# Mutations in a helical minibinder against phosphoenolpyruvate synthase

A loop methionine on the target, phosphoenolpyruvate synthase from Actinomycetes, marked the spot where side chains from both helices of a 64-residue minibinder converged. From there the site ran across hydrophobic strand residues bordered by glutamates to a helical region bearing an arginine. All structures and binding outcomes described here were computed, with no experimental measurement behind them.

Target sequence: MSDNAFVVRDVQQPGFVTTEAAYREFVRAARLRPLIATQLRRLREGADLVAVGAAIRTAYFDAQMPAEIAAALEEASAGLGEPDAELVVGSVVPGDQLDEFLTGPHQIFVGVSGQRALQAAVKRCWGSLFNDRAIIYREVRDIDHLTVDLAVRIEPMATTTTDRAAEADLQDASVG

Starting binder sequence: SAEEKRERLFALAALHQRLNEELDEVERRGRNGGPKEEVRREAERVAALIPEVVRQIEETLRAN

Co-folded model of the target and the binder:
Amino acid sequence: MSDNAFVVRDVQQPGFVTTEAAYREFVRAARLRPLIATQLRRLREGADLVAVGAAIRTAYFDAQMPAEIAAALEEASAGLGEPDAELVVGSVVPGDQLDEFLTGPHQIFVGVSGQRALQAAVKRCWGSLFNDRAIIYREVRDIDHLTVDLAVRIEPMATTTTDRAAEADLQDASVG
Amino acid sequence: SAEEKRERLFALAALHQRLNEELDEVERRGRNGGPKEEVRREAERVAALIPEVVRQIEETLRAN
């Protein structure tokens, strides 16, 4: 297995980022491709864009997170603090600025606490690939919807590692 | 303070969500036959605000 096939540590800040492999495995395991194809066909036949987009995004959110990805998220997030520590979860495009025309609106969730909420926030980020604007952009430009990926960054909301270490040192020293 | 940082992050996240909802609504109006020039102008105004709010969230998160 590659080093964290589904997550990678952010080398500049505390936190981690989901990989393209995590998104692709989620789509595969949730069997989203045939559902997306069906909804896009409905759209091209005249169905309401709002209904089509909602159906796709609901399928993303309702899908079960594959066990291997859930385990990777749990392991990576355990390194960020206490199990109930609040996290910030946001969508990114690896290596480049987020292109909201191509990949949908930038998603940011604050105060995310616990594994259930973490998984939900990640799925909402992934599902934003099918925001109504992004669907239309890709349709108009004849871009294959299934070739677009999205990474999700997860980081602690509270103090930095430096601040936590400094606070711990101060409290220990003050016992004298 | 950590409390001020948390309150600011929640306020900015709420603003970010509201701006995205507004943009979706404006763009929906355009697709449903709304006035094209007015819709384009409003969409550009709202869309320009979103990157600045994201930048402020990131700045606040890092500031400690």

In the starting model, binder Arg6, Leu9, Phe10 and Leu61 surrounded that methionine, target Met157. Binder His16, Val54 and Ile57 lay against target Ile108, while binder Glu27 formed a salt bridge with target Arg133. Each design was made from the running best, initially this starting binder, and compared with it. All mutations were in the binder.

1. Lys5Ile and Arg62Asp together made predicted binding much weaker. Lys5, in the first helix, had only grazed target Met157 and Ala158. Arg62, in the second, had formed a hydrogen bond to target Gln13 and a salt bridge with Glu155, although it also sat near target Arg153. The variant could not be placed reliably. An aspartate facing Glu155 plausibly turned attraction into repulsion, but the two mutations were not separated.

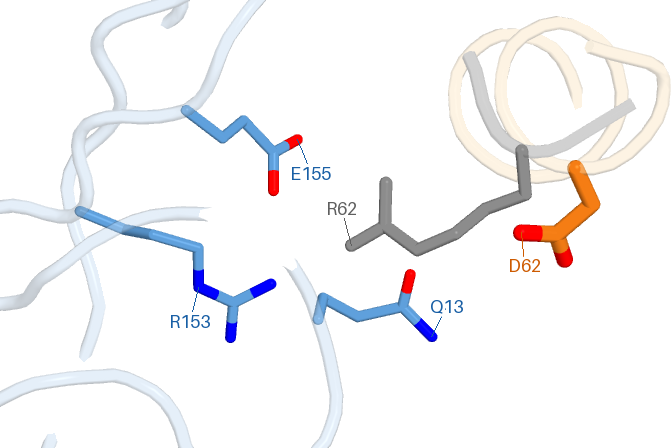
Arg62Asp overlaid on the earlier pose near target Gln13, Arg153 and Glu155, with the old side chain gray, the new one orange and target residues blue. Dashes in these pictures mark polar contacts in a single prediction; the text counts only contacts that most of the models share.

2. The design carrying Phe10Tyr and Pro51Ala was predicted to bind worse. In the first helix, Tyr10 kept the phenylalanine's packing against target Val110, Gly111 and Met157 and added a hydrogen bond to Glu86. Position 51, in the second helix, made no lasting target contact as either residue. These contacts did not explain the decline.

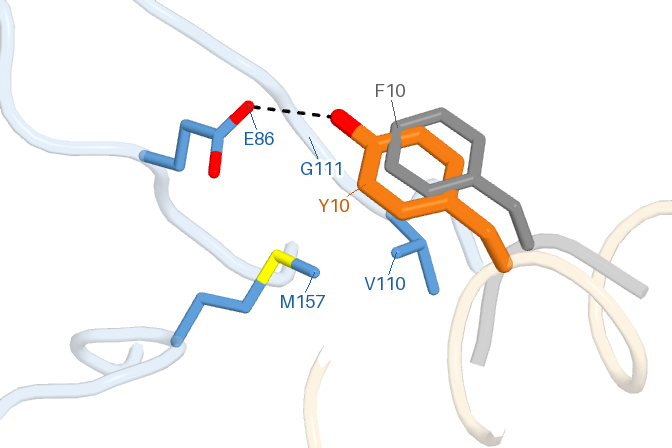
Phe10Tyr beside target Glu86, Val110, Gly111 and Met157.

3. With Arg28Lys and Leu61His, predicted binding was greatly reduced. Arg28, in the first helix, had merely brushed target Val50, whereas Leu61, in the second, had rested on target Val88, Glu155 and Met157. No dependable binding mode emerged. Placing a polar imidazole on this largely hydrophobic patch seemed a likelier cause than exchanging one basic residue for another, though neither was tested alone.

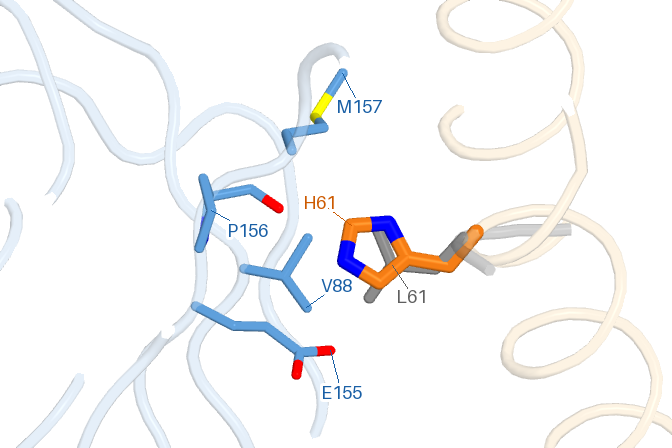
Leu61His superimposed on the earlier pose, with target Val88, Glu155, Pro156 and Met157.

4. Phe10Leu alone gave far weaker predicted binding. The aromatic ring had covered target Val110, Gly111 and Met157, and with leucine the binder's position became uncertain. Hydrophobic character was apparently not enough here, and the starting interface may have depended on the ring's reach or flat shape.

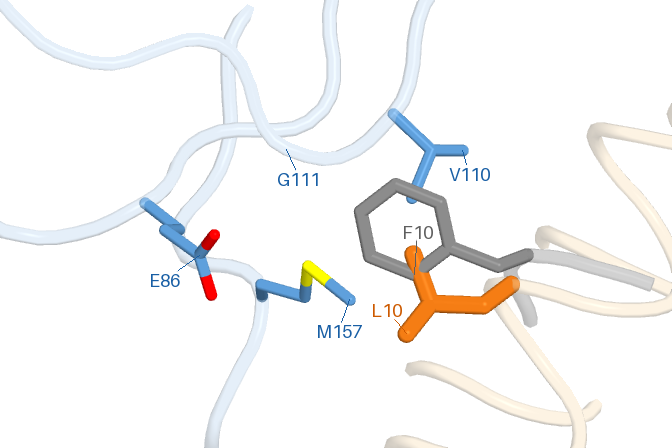
Phe10Leu with target Glu86, Val110, Gly111 and Met157.

5. Val54Glu and Ala63Ser improved predicted binding, and this design became the running best. In the second helix, Val54 had touched target His106 and Ile108, while Glu54 touched only His106. Position 63, in the terminal loop, had no persistent partner before or after. Elsewhere, binder Asn20 gained a hydrogen bond to target Arg133, and binder Glu58 came near the like-charged target Glu155. Glutamate may have suited the polar histidine or shifted the binder's seating, but this pair alone could not show which mutation mattered.

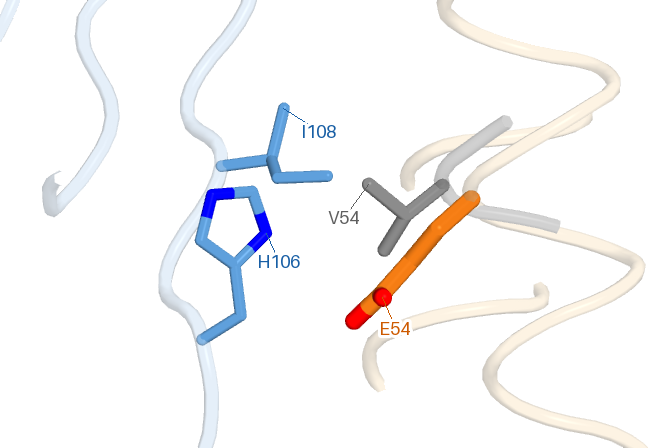
Val54Glu next to target His106 and Ile108.

6. Predicted binding fell sharply with Ala13Arg and Asn20His, both in the first helix. Ala13 had sat against target Val110, and Asn20 had supplied the new hydrogen bond to target Arg133. The modelled complex was too uncertain to assign new contacts. Arginine may have been too large for the space occupied by a methyl group, histidine may have disrupted the hydrogen bond, or both.

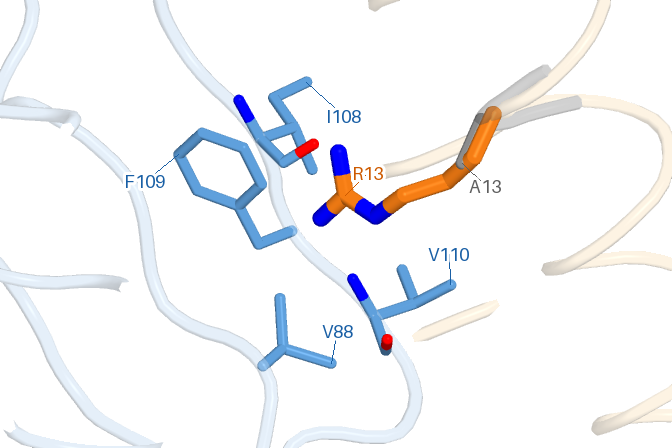
Ala13Arg overlaid on the earlier pose, with target Val88, Ile108, Phe109 and Val110.

7. Combining Asp24Tyr with Glu54Asn produced a design predicted to bind much worse. Asp24, in the first helix, had made a hydrogen bond to target Asn131 and a salt bridge with Arg133, and Glu54 had lain against target His106. The variant had no well-defined placement. Tyrosine could not replace the charge facing Arg133, which offered one explanation, although the loss of the other carboxylate could also have contributed.

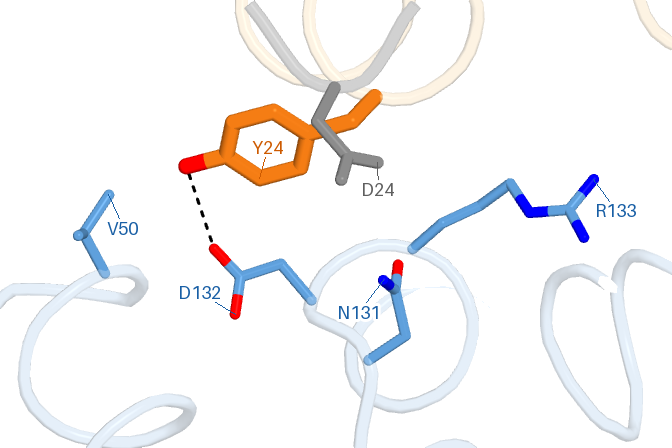
Asp24Tyr among target Val50, Asn131, Asp132 and Arg133.

8. Pro51Ala and Ser63Ala left predicted binding essentially unchanged and were not kept. Neither position engaged the target consistently before or after, though binder Glu54 gained a hydrogen bond to target His106. The tolerance of Ala51 suggested that Tyr10 had been the liability in design 2, with the caveat that the backgrounds differed.

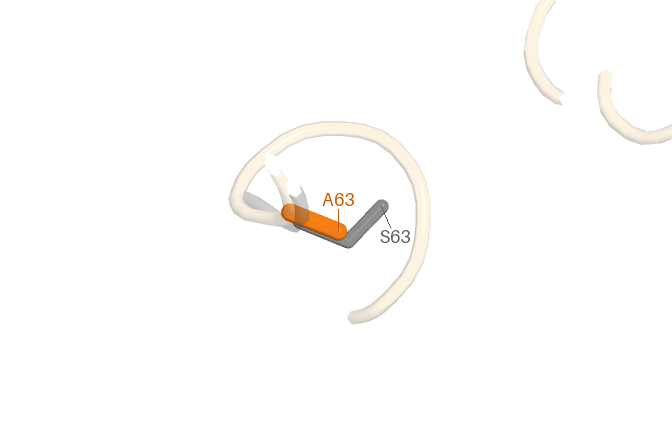
Ser63Ala, with no target residue near enough to be drawn.

9. Ser63Ala by itself also made no appreciable difference to predicted binding, so Ser63 stayed. The serine had lacked a regular contact, and the alanine only skimmed target Thr159 and Thr161. Because this design differed from the starting binder solely by Val54Glu, it pointed to the glutamate as the source of the gain in design 5.

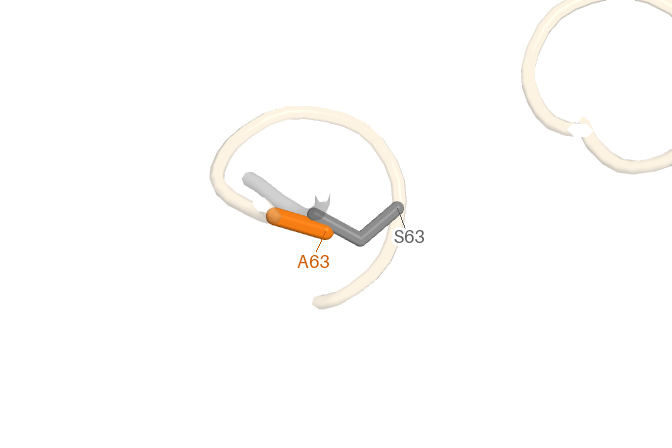
Ser63Ala as a single mutation, with no target residue within drawing range.

10. After Arg6Ile, predicted binding was much weaker. Near the start of the first helix, Arg6 had paired with target Glu86 while lying against Met157. The isoleucine variant could not be positioned with confidence. A short, branched hydrocarbon offered neither the charge nor the reach of arginine, so the salt bridge was probably an important anchor.

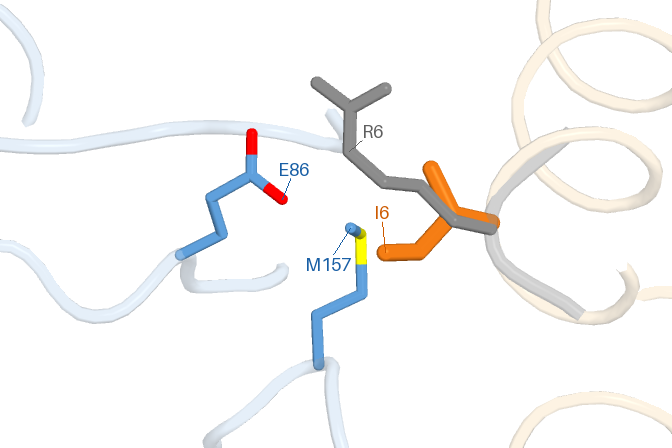
Arg6Ile superimposed on the earlier pose beside target Glu86 and Met157.

11. Arg31Trp made predicted binding stronger and was carried into the running best. Late in the first helix, Arg31 had contacted target Leu49 and Ile136. Tryptophan retained these and extended to target Leu43 and Glu139, its broad indole ring presumably covering the mostly hydrophobic patch better than a flexible, charged chain. New packing also appeared along the helix, where binder Asn20, Asp24 and Arg28 met target Pro105, Arg133 and Asp132, respectively.

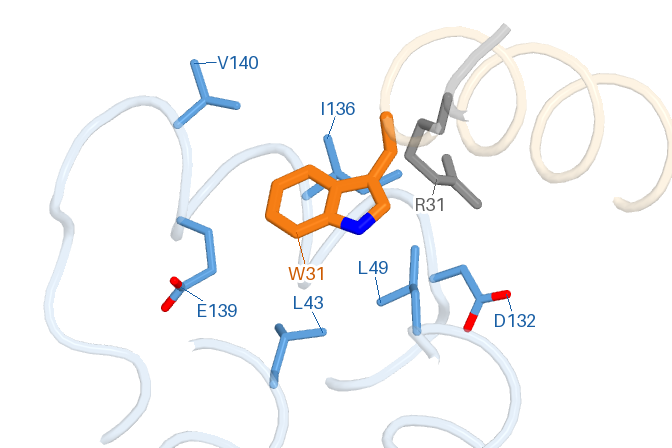
Arg31Trp with target Leu43, Leu49, Asp132, Ile136, Glu139 and Val140.

12. The pair Ala13Ile and Trp31Arg greatly reduced predicted binding. It removed the indole from target Leu43, Leu49, Ile136 and Glu139 and enlarged the side chain facing target Val110, leaving no trustworthy model of the complex. Arg31 had supported a defined interface in design 5, from which this design differed only by Ile13. Crowding at position 13 therefore probably added to the cost of losing tryptophan, consistent with design 6.

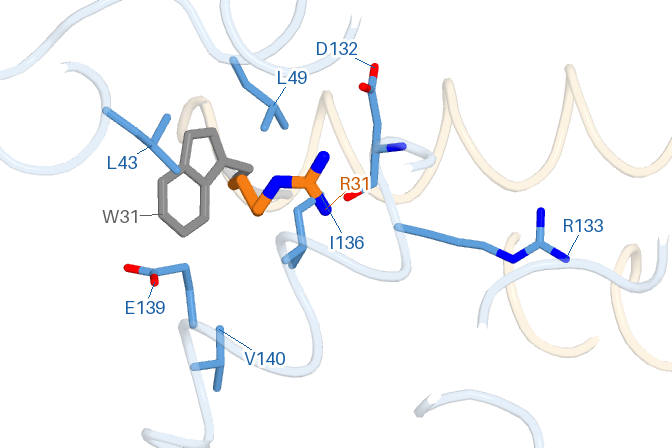
Trp31Arg overlaid on the earlier pose, with target Leu43, Leu49, Asp132, Arg133, Ile136, Glu139 and Val140.

13. With Phe10Gln and Asn64His, the design was predicted to bind about as well as the running best, and it was not adopted. Gln10 gave up the ring's packing on target Val110, Gly111 and Met157, keeping just a marginal contact with Val110. The terminal residue stayed peripheral, brushing target Thr159 and Asp163 in place of Thr159 and Arg164. Binder Glu27 gained contact with target Phe101, and binder Arg62 no longer sat near target Arg153. These shifts may have compensated, or the ring may have mattered less by this stage.

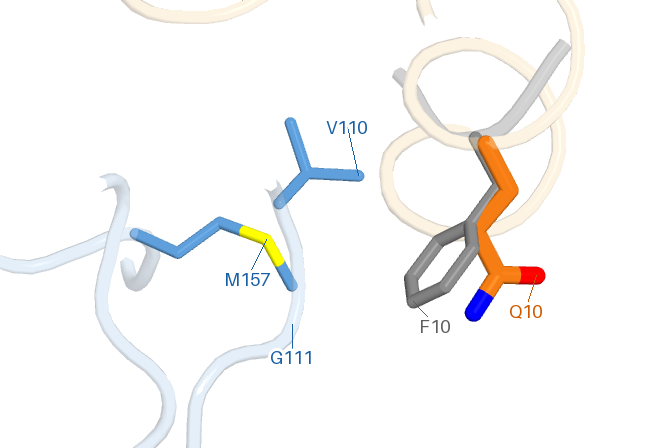
Phe10Gln near target Val110, Gly111 and Met157.

14. Trp31Val weakened predicted binding. Valine still reached target Ile136 but lost Leu43, Leu49 and Glu139, and binder Asn20 no longer rested on target Pro105. The patch appeared to favor a side chain large enough to span it, beyond simply being nonpolar.

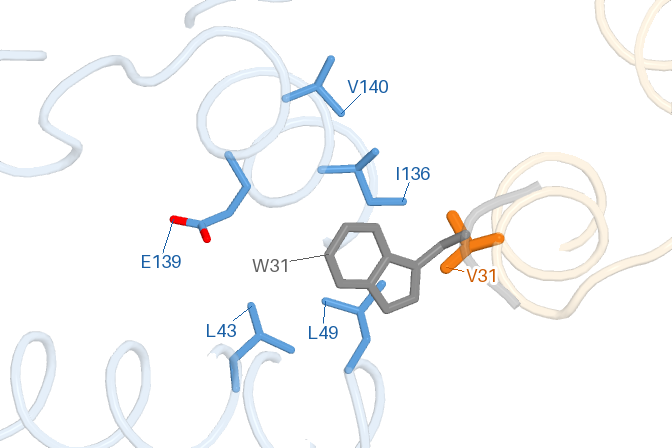
Trp31Val facing target Leu43, Leu49, Ile136, Glu139 and Val140.

15. Predicted binding was effectively unchanged by Phe10Lys, and Phe10 was retained. Like glutamine, lysine only grazed target Val110 and did not reproduce the packing on Gly111 and Met157. The contrast with Phe10Leu might mean that Glu54 and Trp31 had made the ring dispensable. Leucine was not retested in this background, however, and the contacts alone did not resolve the difference.

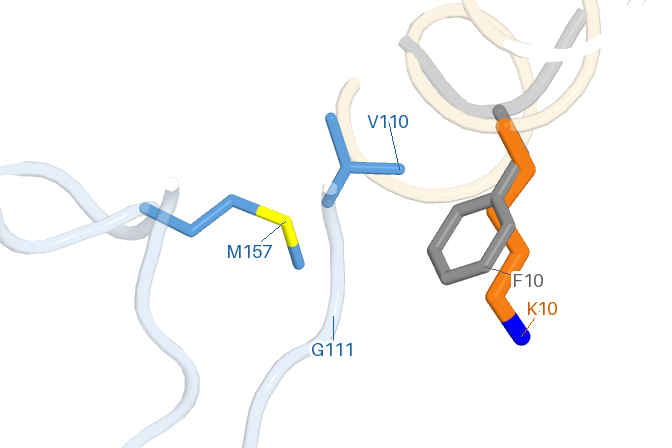
Phe10Lys beside target Val110, Gly111 and Met157.

16. Lys5Ala together with Glu54Val led to much weaker predicted binding. In the running best, Lys5 formed a hydrogen bond to target Thr159, and Glu54 lay against target His106. No reliable arrangement was found for the variant. Reversing the earlier gain at position 54 probably contributed, but valine had been compatible with a defined starting interface, so losing the lysine may also have mattered.

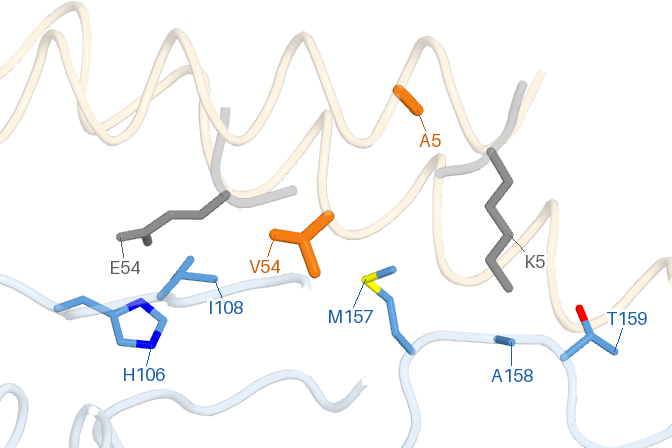
Lys5Ala and Glu54Val superimposed on the earlier pose, with target His106, Ile108, Met157, Ala158 and Thr159.

17. Arg28Ala had little effect on predicted binding and was not carried forward. Arg28 had packed against target Asp132 and formed a salt bridge with it, whereas alanine made only glancing contact with target Leu49, Val50, Asp132 and Ile136. Binder Asp24 gained a hydrogen bond to the backbone of target Arg133. The lost salt bridge apparently either contributed little or was offset by this bond.

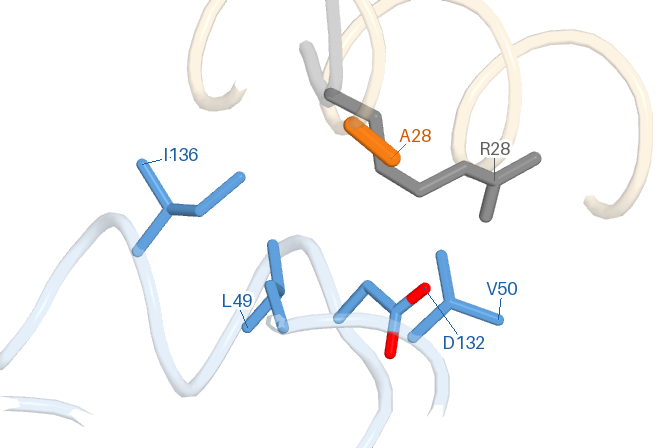
Arg28Ala with target Leu49, Val50, Asp132 and Ile136.

18. Asn64Thr left predicted binding about the same, and the running best stood. The terminal asparagine had lightly touched target Thr159 and Arg164, and threonine made no sustained contact. This fitted a chain end that contributed little to the interface.

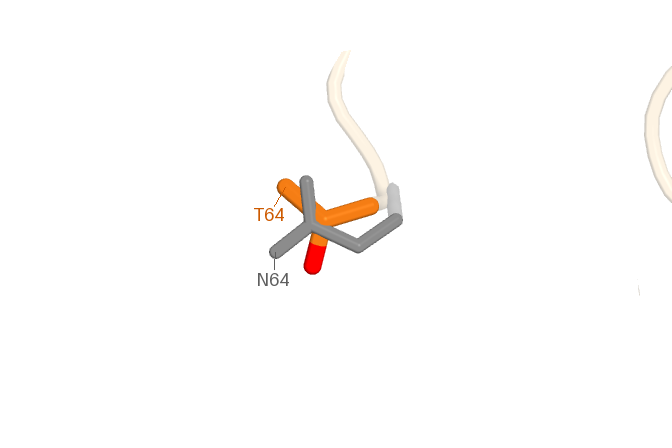
Asn64Thr, with the earlier binder overlaid on the new pose and no target residue close enough to be drawn.

The best design overall was design 11, which carried Arg31Trp, Val54Glu and Ala63Ser. It was predicted to bind far better than the starting binder, and its interface was modelled with confidence.

Final binder sequence: SAEEKRERLFALAALHQRLNEELDEVERRGWNGGPKEEVRREAERVAALIPEVERQIEETLRSN

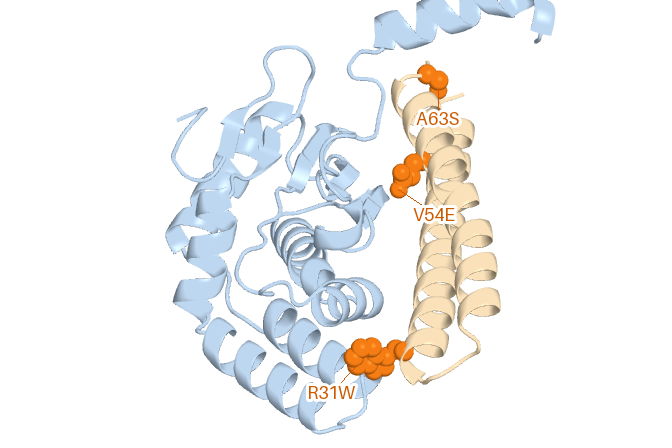
The whole final complex, with the target pale blue, the binder pale orange and the side chains from Arg31Trp, Val54Glu and Ala63Ser as orange spheres.

Taken together, the predictions favored a binder anchored at both ends of its first helix. The clearest preferences were a long, positive side chain at position 6, reaching target Glu86 and Met157, and a large aromatic at position 31, spanning target Leu43, Leu49 and Ile136. In the second helix, glutamate was favored over valine at position 54, beside target His106. Less direct evidence from paired mutations supported a small residue at position 13 against target Val110, Asn20 and Asp24 facing target Arg133, a hydrophobic residue at position 61 on target Val88 and Met157, and a positive charge at position 62 near target Glu155. Binder Lys5 may also have helped through target Thr159.

The predictions argued against isoleucine at position 6 and a small side chain at 31, and more tentatively against bulk at 13, loss of the acid at 24, histidine at 61 and an acid at 62. Phenylalanine remained a sound choice at position 10, where leucine and probably tyrosine were unfavorable in the starting binder, although glutamine and lysine were tolerated later. Binder positions 28, 51, 63 and 64 each accepted a substitution with little change in predicted binding and appeared to offer the most freedom.